Reworking a nanobody against an archaeal PqqD family protein, one trial at a time

The target is a PqqD family protein from Archaea, and the sequence here may be a single domain of it. PqqD proteins are best known for carrying a precursor peptide during synthesis of the cofactor PQQ.

Target sequence: MGVPMKFKTPVSKKLEMLIPKRLDVKWEKENGVVVVTFKKNFNRFEKFLHKILKGPENIRLRMDKQGTDIWELCDGKHSVKDICEAMNAKYREEMEPVPEKVSGFLQILLQRQLIRLERKNEKEN

The site lies where two helical stretches, around Lys14 to Met17 and Pro99 to Gln111, meet a strand at Leu117 to Arg119. Its surface is mixed. Leu15, Leu18, Leu110 and Leu117 are greasy, Ser103 and Gln107 are polar, and Lys14, Glu100, Glu118 and Arg119 carry charge.

The binder is a nanobody, a single antibody domain that usually binds through three loops, CDR1, CDR2 and CDR3. Residues are numbered sequentially along each chain.

Starting binder: EVQLVESGGGLVQAGGSLRLSCVASGITSDMLAPAWYRQPPGNERDWVATILDDLPNYADSVKGRFTVSRDNAKNTLYLQMNSLEPEDTATYYCWDFENVIWGQGTLVTVSS

Modelled complex:
């Protein structure tokens, strides 16, 4: 392989078929990092406590520099493989093992329902 | 329609093992990023493990003890749970991020 950037952990070809895309959530950059703001999902008991205790309605999720870069690439135009390549290029050894760290961060975003995954070039049905 | 059905839960003593299964039906392609979550009694659902493509990832509390895997031919997601602790007591749910759907859950109780 004549690839100028080498992954120690192989990146699966299937990762080029997975396209993360940010859902419609409010976010902005503050001092170079992404902050996502979304409403806390309250059950009926939590809504009762929130009304009484006057807690905040919104949760602010602040990312670090690496997370910010991944988040910005979750634009529906870059595959997971593309994101891995970009992160490897920018961070080198600091990001090893690249596919596990990118995948892990994307899984956090998925579990918080901040992104969805789309398939690249899906068949017509 | 898409359905996820978990099975394999039960009562087990601390230190024991269980293997959970989640069978997907009504899907037109492999589950994209299936995951296991759990809901301990009286608490919110917590993420346990996800497999993105063939790359597993785990919550810190289960690393080294749990193994997520899948069999695409059977549209089945597995969770092998070893060295179980009472804190692992929860209803375990299967989740598919592409279809945004949960299973009905399977109860795991770990006794001292």
């Amino acid at each position: 392989m004549g690839v100028p950037m080498k992954f120690k952990t192989p990146v699966s070809k299937k990762l080029e078929m997975l396209i993360p895309k940010r859902l419609d959530v409010k976010w902005e950059k503050e001092n170079g990092v992404v902050v996502v703001t979304f409403k806390k999902n309250f059950n009926r008991f939590e809504k009762f406590l929130h009304k009484i205790l006057k807690g905040p309605e919104n949760i602010r999720l602040r990312m670090d520099k690496q997370g910010t870069d991944i988040w910005e690439l979750c634009d529906g135009k870059h595959s997971v493989k593309d994101i891995c390549e970009a992160m490897n290029a920018k961070y080198r050894e600091e990001m090893e093992p690249v596919p596990e760290k990118v995948s892990g961060f994307l899984q956090i975003l998925l579990q918080r329902q901040l992104i969805r995954l789309e398939r690249k070039n899906e068949k017509e049905n | 329609e898409v359905q996820l059905v978990e099975s394999g839960g039960g009562l087990v003593q601390a230190g024991g093992s269980l293997r959970l299964s989640c069978v997907a039906s009504g899907i037109t392609s492999d589950m994209l990023a299936p995951a296991w979550y759990r809901q301990p009694p009286g608490n919110e659902r917590d993420w346990v493990a996800t497999i993105l493509d063939d790359l597993p990832n785990y919550a810190d509390s289960v690393k080294g003890r749990f193994t997520v895997s899948r069999d695409n031919a059977k549209n089945t997601l597995y969770l092998q749970m070893n060295s179980l602790e009472p804190e692992d007591t929860a209803t375990y749910y299967c989740w598919d991020f592409e279809n945004v759907i949960w299973g009905q859950g399977t109860l795991v109780t770990v006794s001292s």

Every structure and every binding outcome below is computed, not measured in a laboratory. Each trial edits the incumbent, the best design so far, and an edit is carried forward only if it is predicted to improve binding. At the outset, the model finds no dependable way to place the incumbent on the target.

What happens if Leu32, in CDR1, becomes tyrosine? L32Y is predicted to weaken binding, so leucine stays. The edit swaps a compact greasy side chain for a larger aromatic one with a hydroxyl. Neither version is placed reliably, so the contacts cannot explain the result.

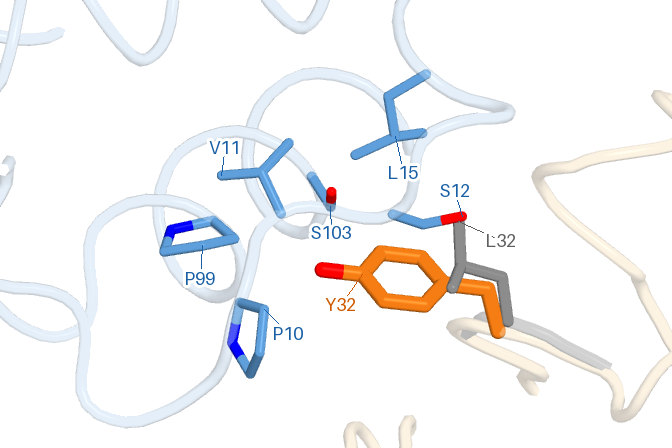
L32Y, with the old side chain in gray, the new one in orange and target residues including Leu15, Pro99 and Ser103 in blue. Throughout, dashed lines are the polar contacts of just the one model drawn; the discussion ignores those that don't recur across predictions.

What if position 32 turns polar while CDR2 gains a charge, through L32N + T50D? Together the edits are predicted to diminish binding, and the incumbent is unchanged. Asparagine gives up leucine's greasy surface, and aspartate adds a negative charge at 50. Without a reliable pose, the loss cannot be assigned to either edit.

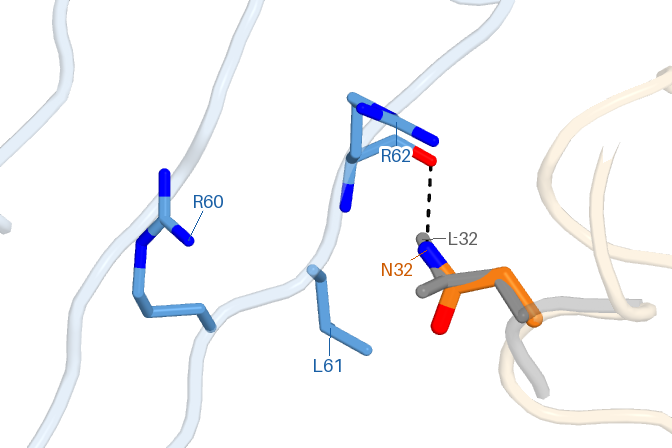
L32N, with the target's Arg60, Leu61 and Arg62 drawn.

Can the negative charge in CDR1 move along by one residue, with D30P + M31D? This pair is predicted to weaken binding and is not kept. Proline removes the charge at 30 and stiffens the backbone, while aspartate replaces a flexible, greasy methionine at 31. Again no steady contacts are available to say which change matters.

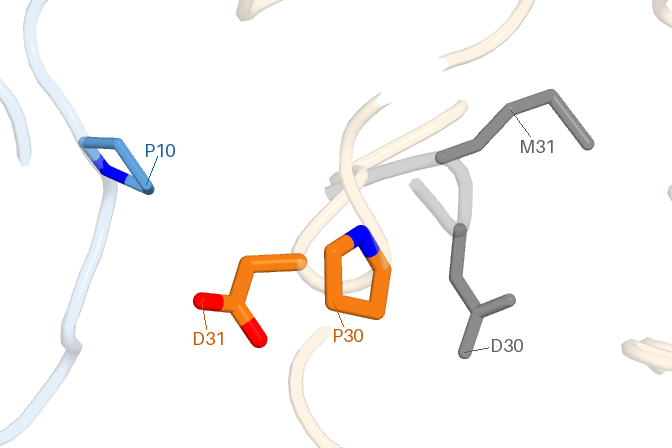
D30P + M31D, with the target's Pro10 drawn.

How does CDR3 respond to F97L + E98P? Binding is predicted to weaken, so Phe97 and Glu98 remain. The first edit trades an aromatic ring for a smaller greasy chain, and the second trades a charged residue for a rigid one. They are tested together on an uncertain pose, which leaves their separate effects unknown.

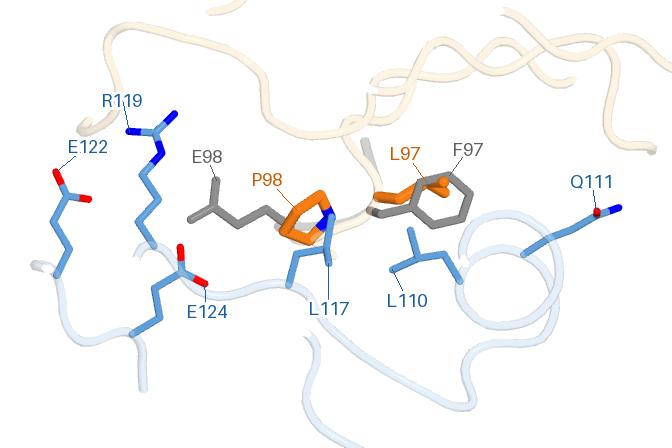
F97L + E98P, with target residues including Leu110, Leu117 and Arg119 drawn.

Does Leu52, in CDR2, tolerate a small polar replacement? L52S is predicted to diminish binding, and leucine is retained. Serine is shorter and much less greasy, so lost hydrophobic surface is a possible reason. That remains a guess, since neither side chain has a dependable position on the target.

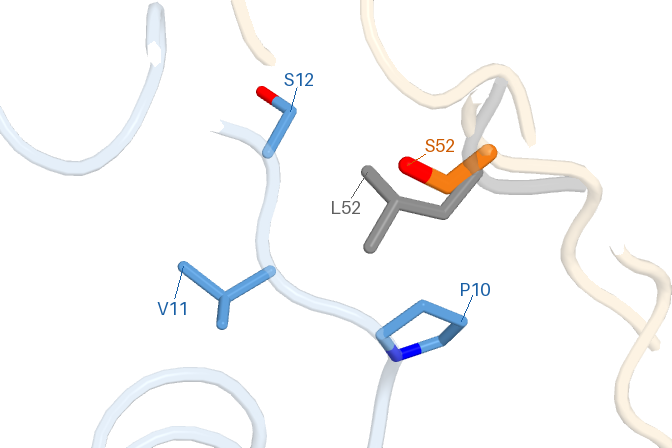
L52S, with the target's Pro10, Val11 and Ser12 drawn.

Could a ring serve at position 57, also in CDR2? N57H is predicted to weaken binding, so the asparagine stays. Histidine is still polar but bulkier. The models settle on no clear contacts for either residue, so the cause is open.

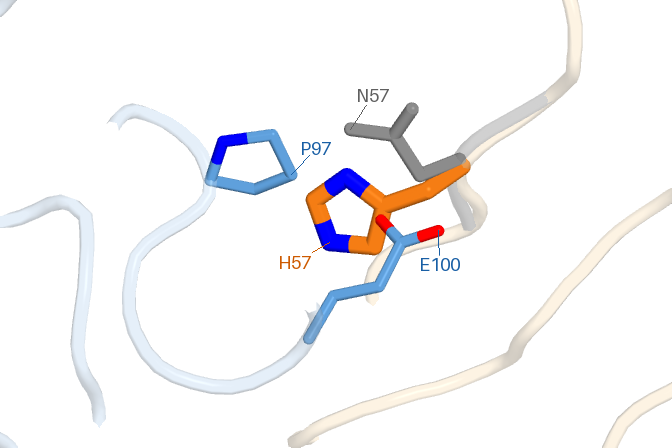
N57H, with the target's Pro97 and Glu100 drawn.

And if the same asparagine becomes threonine? N57T is predicted to strengthen binding greatly, and it joins the incumbent. The model now finds a dependable pose, in which Thr57 lies only lightly against the target's Gln107. Threonine's small size may suit this spot better than histidine's ring, but so slight a contact hardly accounts for so large a gain.

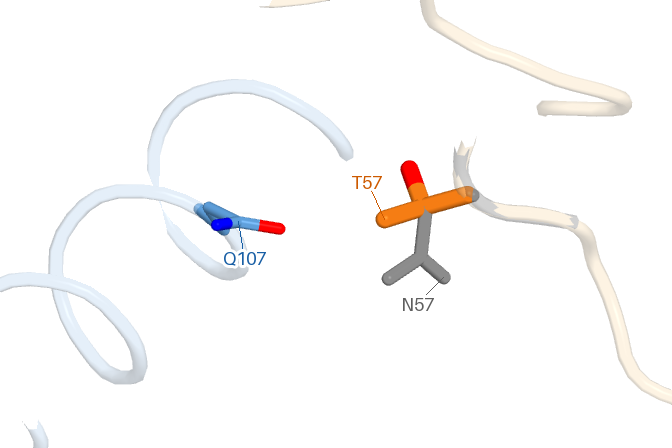
N57T, with the target's Gln107 drawn.

With a pose to inspect, what does E98I do in CDR3? It is predicted to weaken binding sharply, so Glu98 stays. In the incumbent, Glu98 pairs its negative charge with the target's Arg119 and lies against it, while its backbone hydrogen-bonds to Arg116. Isoleucine cannot form that salt bridge, a likely part of the loss, and the dependable pose disappears.

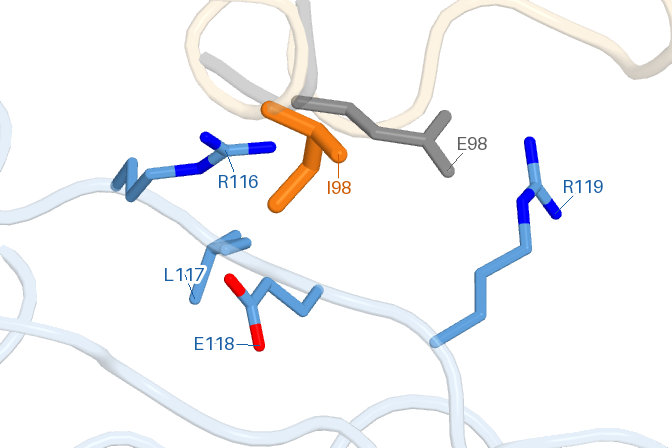
E98I, with the target's Arg116, Leu117, Glu118 and Arg119 drawn.

Is Trp95, at the start of CDR3, replaceable by a smaller greasy residue? W95I is predicted to diminish binding, and tryptophan is kept. Trp95 rests against the target's Gln113, whereas Ile95 makes no lasting contact. Val100 also loses its packing on Leu23, although Thr57 gains a hydrogen bond to Gln107. The smaller side chain probably gives up useful surface.

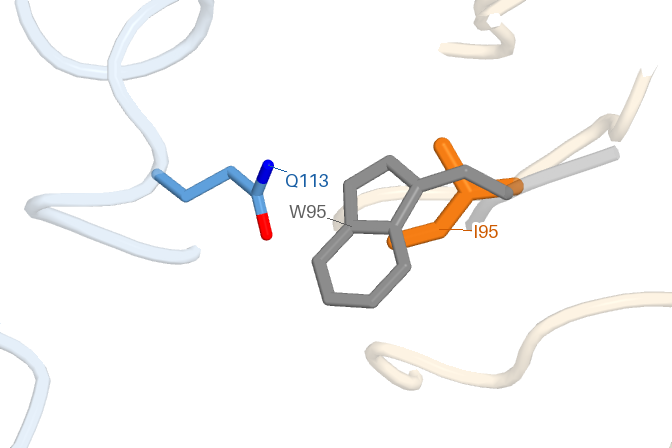
W95I, with the target's Gln113 drawn.

What if isoleucine returns at 98 with a tyrosine beside it, as F97Y + E98I? Binding is predicted to stay about the same, so the incumbent stands. Tyr97 keeps packing on Leu110, adds Leu117 and hydrogen-bonds to Gln107, but the backbone bond from 97 to Leu117 goes. Ile98 exchanges the salt bridge for packing on Leu117 and Arg119. As the binder shifts, Asp30 gains a salt bridge with Lys14 while CDR1 loses hydrogen bonds to Arg119. Gains and losses may roughly cancel.

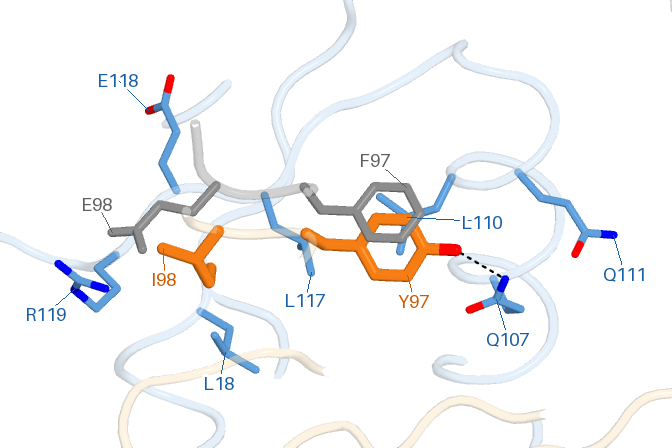
F97Y + E98I, with target residues including Gln107, Leu110, Leu117 and Arg119 drawn.

Can CDR1 lose a charge while CDR2 gains one, through D30S + L52D? The pair is predicted to weaken binding severely and is dropped. Before the change, Asp30 hydrogen-bonds to Arg119 through its backbone, and Leu52 packs on Leu15. Afterward there is no dependable pose. A charged aspartate is a poor match for greasy Leu15, which may contribute, but the trial does not separate the two edits.

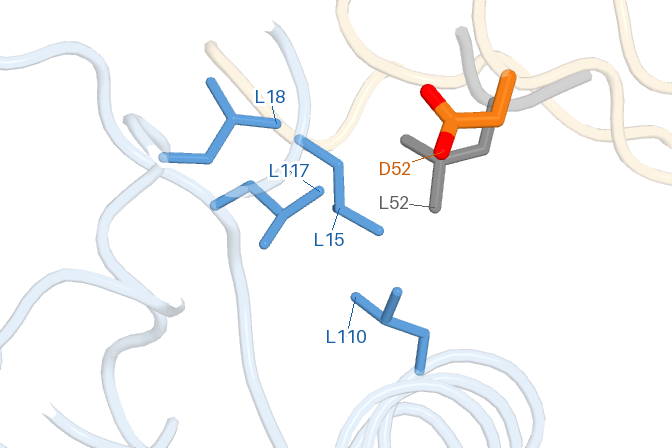
L52D, from the trial of D30S + L52D, with the target's Leu15, Leu18, Leu110 and Leu117 drawn.

Would a long, positively charged side chain help at position 100, in CDR3? V100R is predicted to diminish binding, so valine remains. Val100 packs on Leu23 and Arg116, but Arg100 brings its positive charge close to that of Arg116, a plausible source of repulsion. The binder also shifts. Tyr37 loses its contacts with Gln111 and Gln113, while Asp30 gains a salt bridge with Lys14 and Thr50 a hydrogen bond to Gln107.

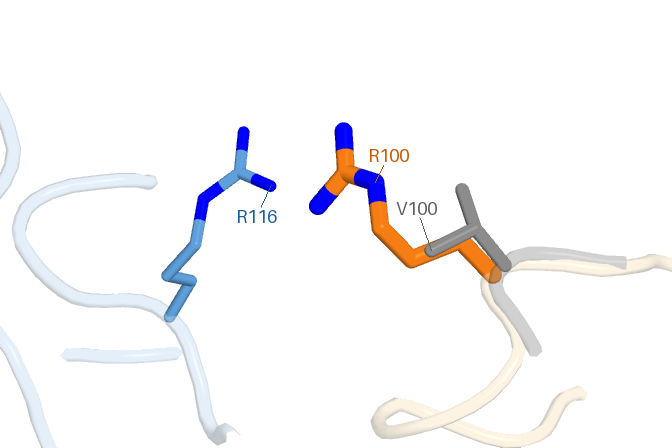
V100R, with the target's Arg116 drawn.

Does Pro56, in CDR2, matter to the interface? P56T is predicted to leave binding essentially unchanged, and the incumbent keeps its proline. Neither residue holds a steady contact with the target, which fits the flat result. Neighboring Leu55 does pick up packing on Pro10, without a noticeable benefit.

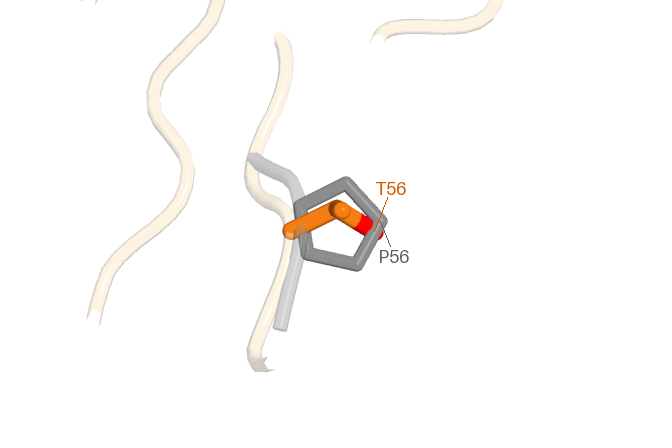
P56T, where no target residue is close enough to be drawn.

What follows from a larger ring in CDR1 and no side chain at 97, with L32F + F97G? Binding is predicted to fall sharply, and both edits are discarded. Phe32 packs on the same Leu18, Leu117 and Arg119 as Leu32 did. Gly97 keeps the backbone bond to Leu117 but loses packing on Leu110, and contacts from Leu52 and Val100 also vanish. The missing aromatic ring is a likely contributor, though the edits are not tested apart.

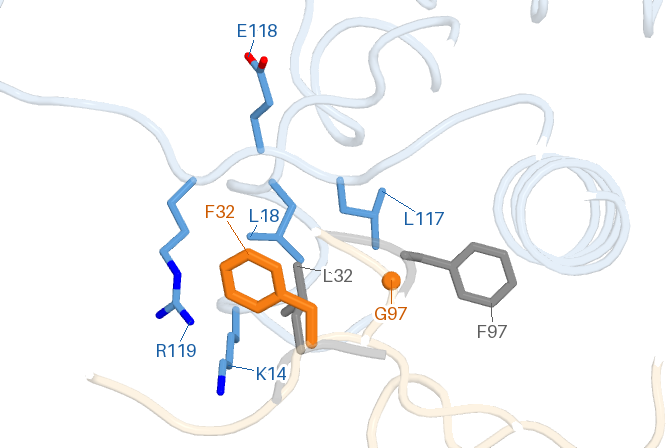
L32F + F97G, with target residues including Leu18, Leu117 and Arg119 drawn.

If isoleucine is a poor stand-in for Trp95, how about a polar residue? W95N is predicted to weaken binding strongly, so tryptophan stays again. The incumbent's packing on Gln113 is lost, along with any dependable pose. Asparagine is both smaller and more polar than tryptophan, and the loss of broad aromatic surface may be to blame.

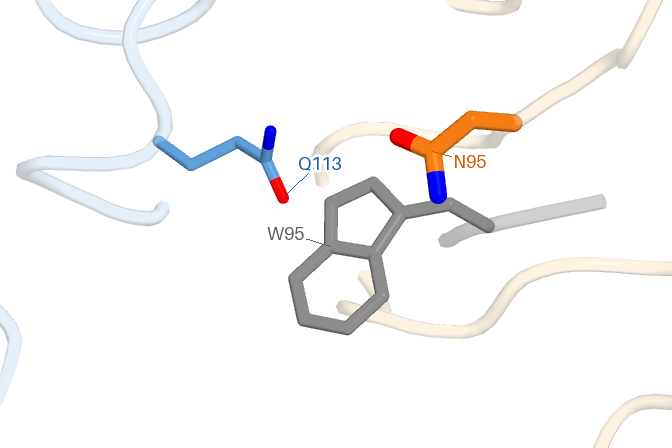
W95N, with the target's Gln113 drawn.

Could E98I fare differently when paired with lysine at 100, as E98I + V100K? Together they are predicted to strengthen binding, and both enter the incumbent. Ile98 gives up the salt bridge with Arg119 but packs across Leu18, Leu117, Glu118 and Arg119, a greasier match to this patch. Lys100 only grazes Leu117. The binder shifts, so Leu52 reaches Leu18 and Thr50 hydrogen-bonds to Gln107, while Tyr37 loses its contacts. V100K is not tested alone, so the credit belongs to the pair.

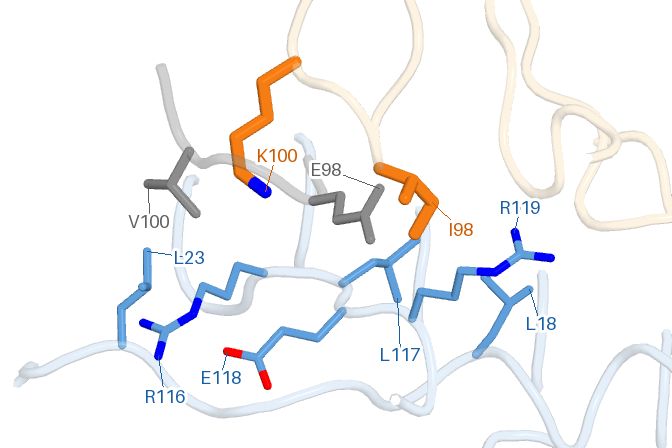
E98I + V100K, with target residues including Leu18, Arg116, Leu117 and Arg119 drawn.

In this changed setting, what does asparagine do back at position 57? T57N is predicted to boost binding, and it becomes part of the incumbent. Thr57 packs on Gln107. Asn57 keeps that contact and adds hydrogen bonds to Ser103, to both its side chain and its backbone. Those extra polar contacts probably explain the gain. The same residue was outperformed by threonine in the starting design, so its value depends on the surrounding pose.

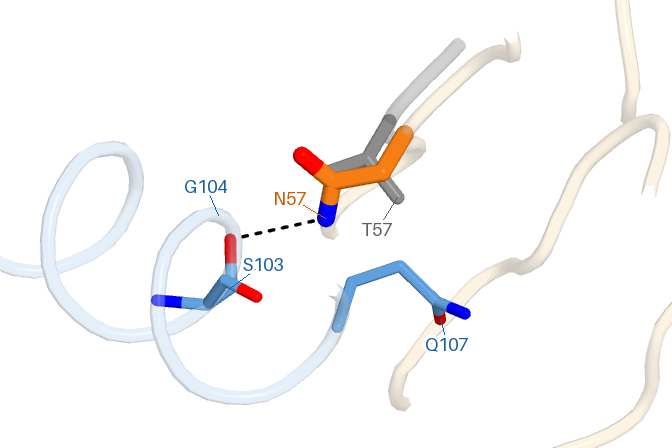
T57N, with the target's Ser103, Gly104 and Gln107 drawn.

This last incumbent is the overall best, and its binding is predicted to be far stronger than the starting design's. Position 57 has returned to its original asparagine, so the net difference is Ile98 plus Lys100.

Final binder: EVQLVESGGGLVQAGGSLRLSCVASGITSDMLAPAWYRQPPGNERDWVATILDDLPNYADSVKGRFTVSRDNAKNTLYLQMNSLEPEDTATYYCWDFINKIWGQGTLVTVSS

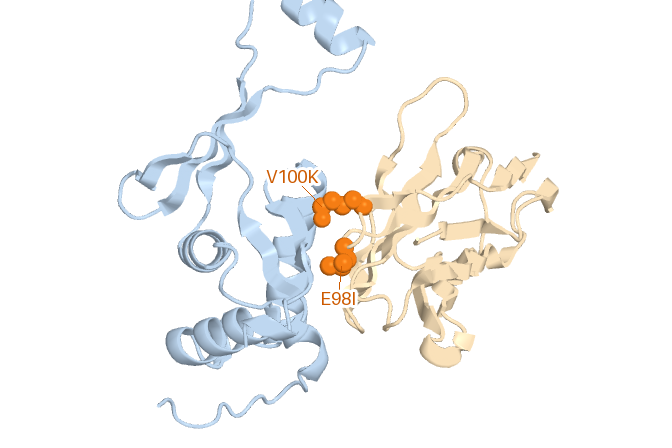
The whole final complex, with the target in pale blue, the binder in pale orange and the side chains that differ from the start as orange spheres.

What does this target want from a binder? The predictions favor greasy side chains over its leucine-rich surface, framed by well-placed polar and charged groups. In CDR1, Leu32 packs on Met17, Leu18 and Arg119. Tyrosine is predicted to be worse there, and asparagine and phenylalanine appear only in losing pairs. Nearby, Asp30 forms a salt bridge with Lys14, and Ser29 hydrogen-bonds to Arg119.

In CDR2, Leu52 and Leu55 cover Leu15, Leu18 and the helix around Ser103. Serine at 52 is predicted to weaken binding, and aspartate does no better in its pair, so polar replacements look unwise. Asp53 hydrogen-bonds to Ser12, and Thr50 to Gln107. Position 57 favors a small polar residue that can reach Ser103, with asparagine best in the final setting and histidine unfavorable in the one where it was tried.

In CDR3, an aromatic residue at 97 suits Leu110 and Leu117. Phenylalanine is the final choice, tyrosine holds level alongside E98I, and leucine and glycine occur only in losing pairs. Ile98 works in the final design beside Lys100, whose side chain hydrogen-bonds to the backbone of Leu117, but E98I alone is predicted to be costly. Arginine at 100 is also unfavorable in the earlier pose, so a positive charge there depends on its placement. Trp95 is best left alone, since both replacements are predicted to hurt, even though it has no listed contact in the final pose. The broader lesson is to retest a position after the pose moves, because the best residue can change with it.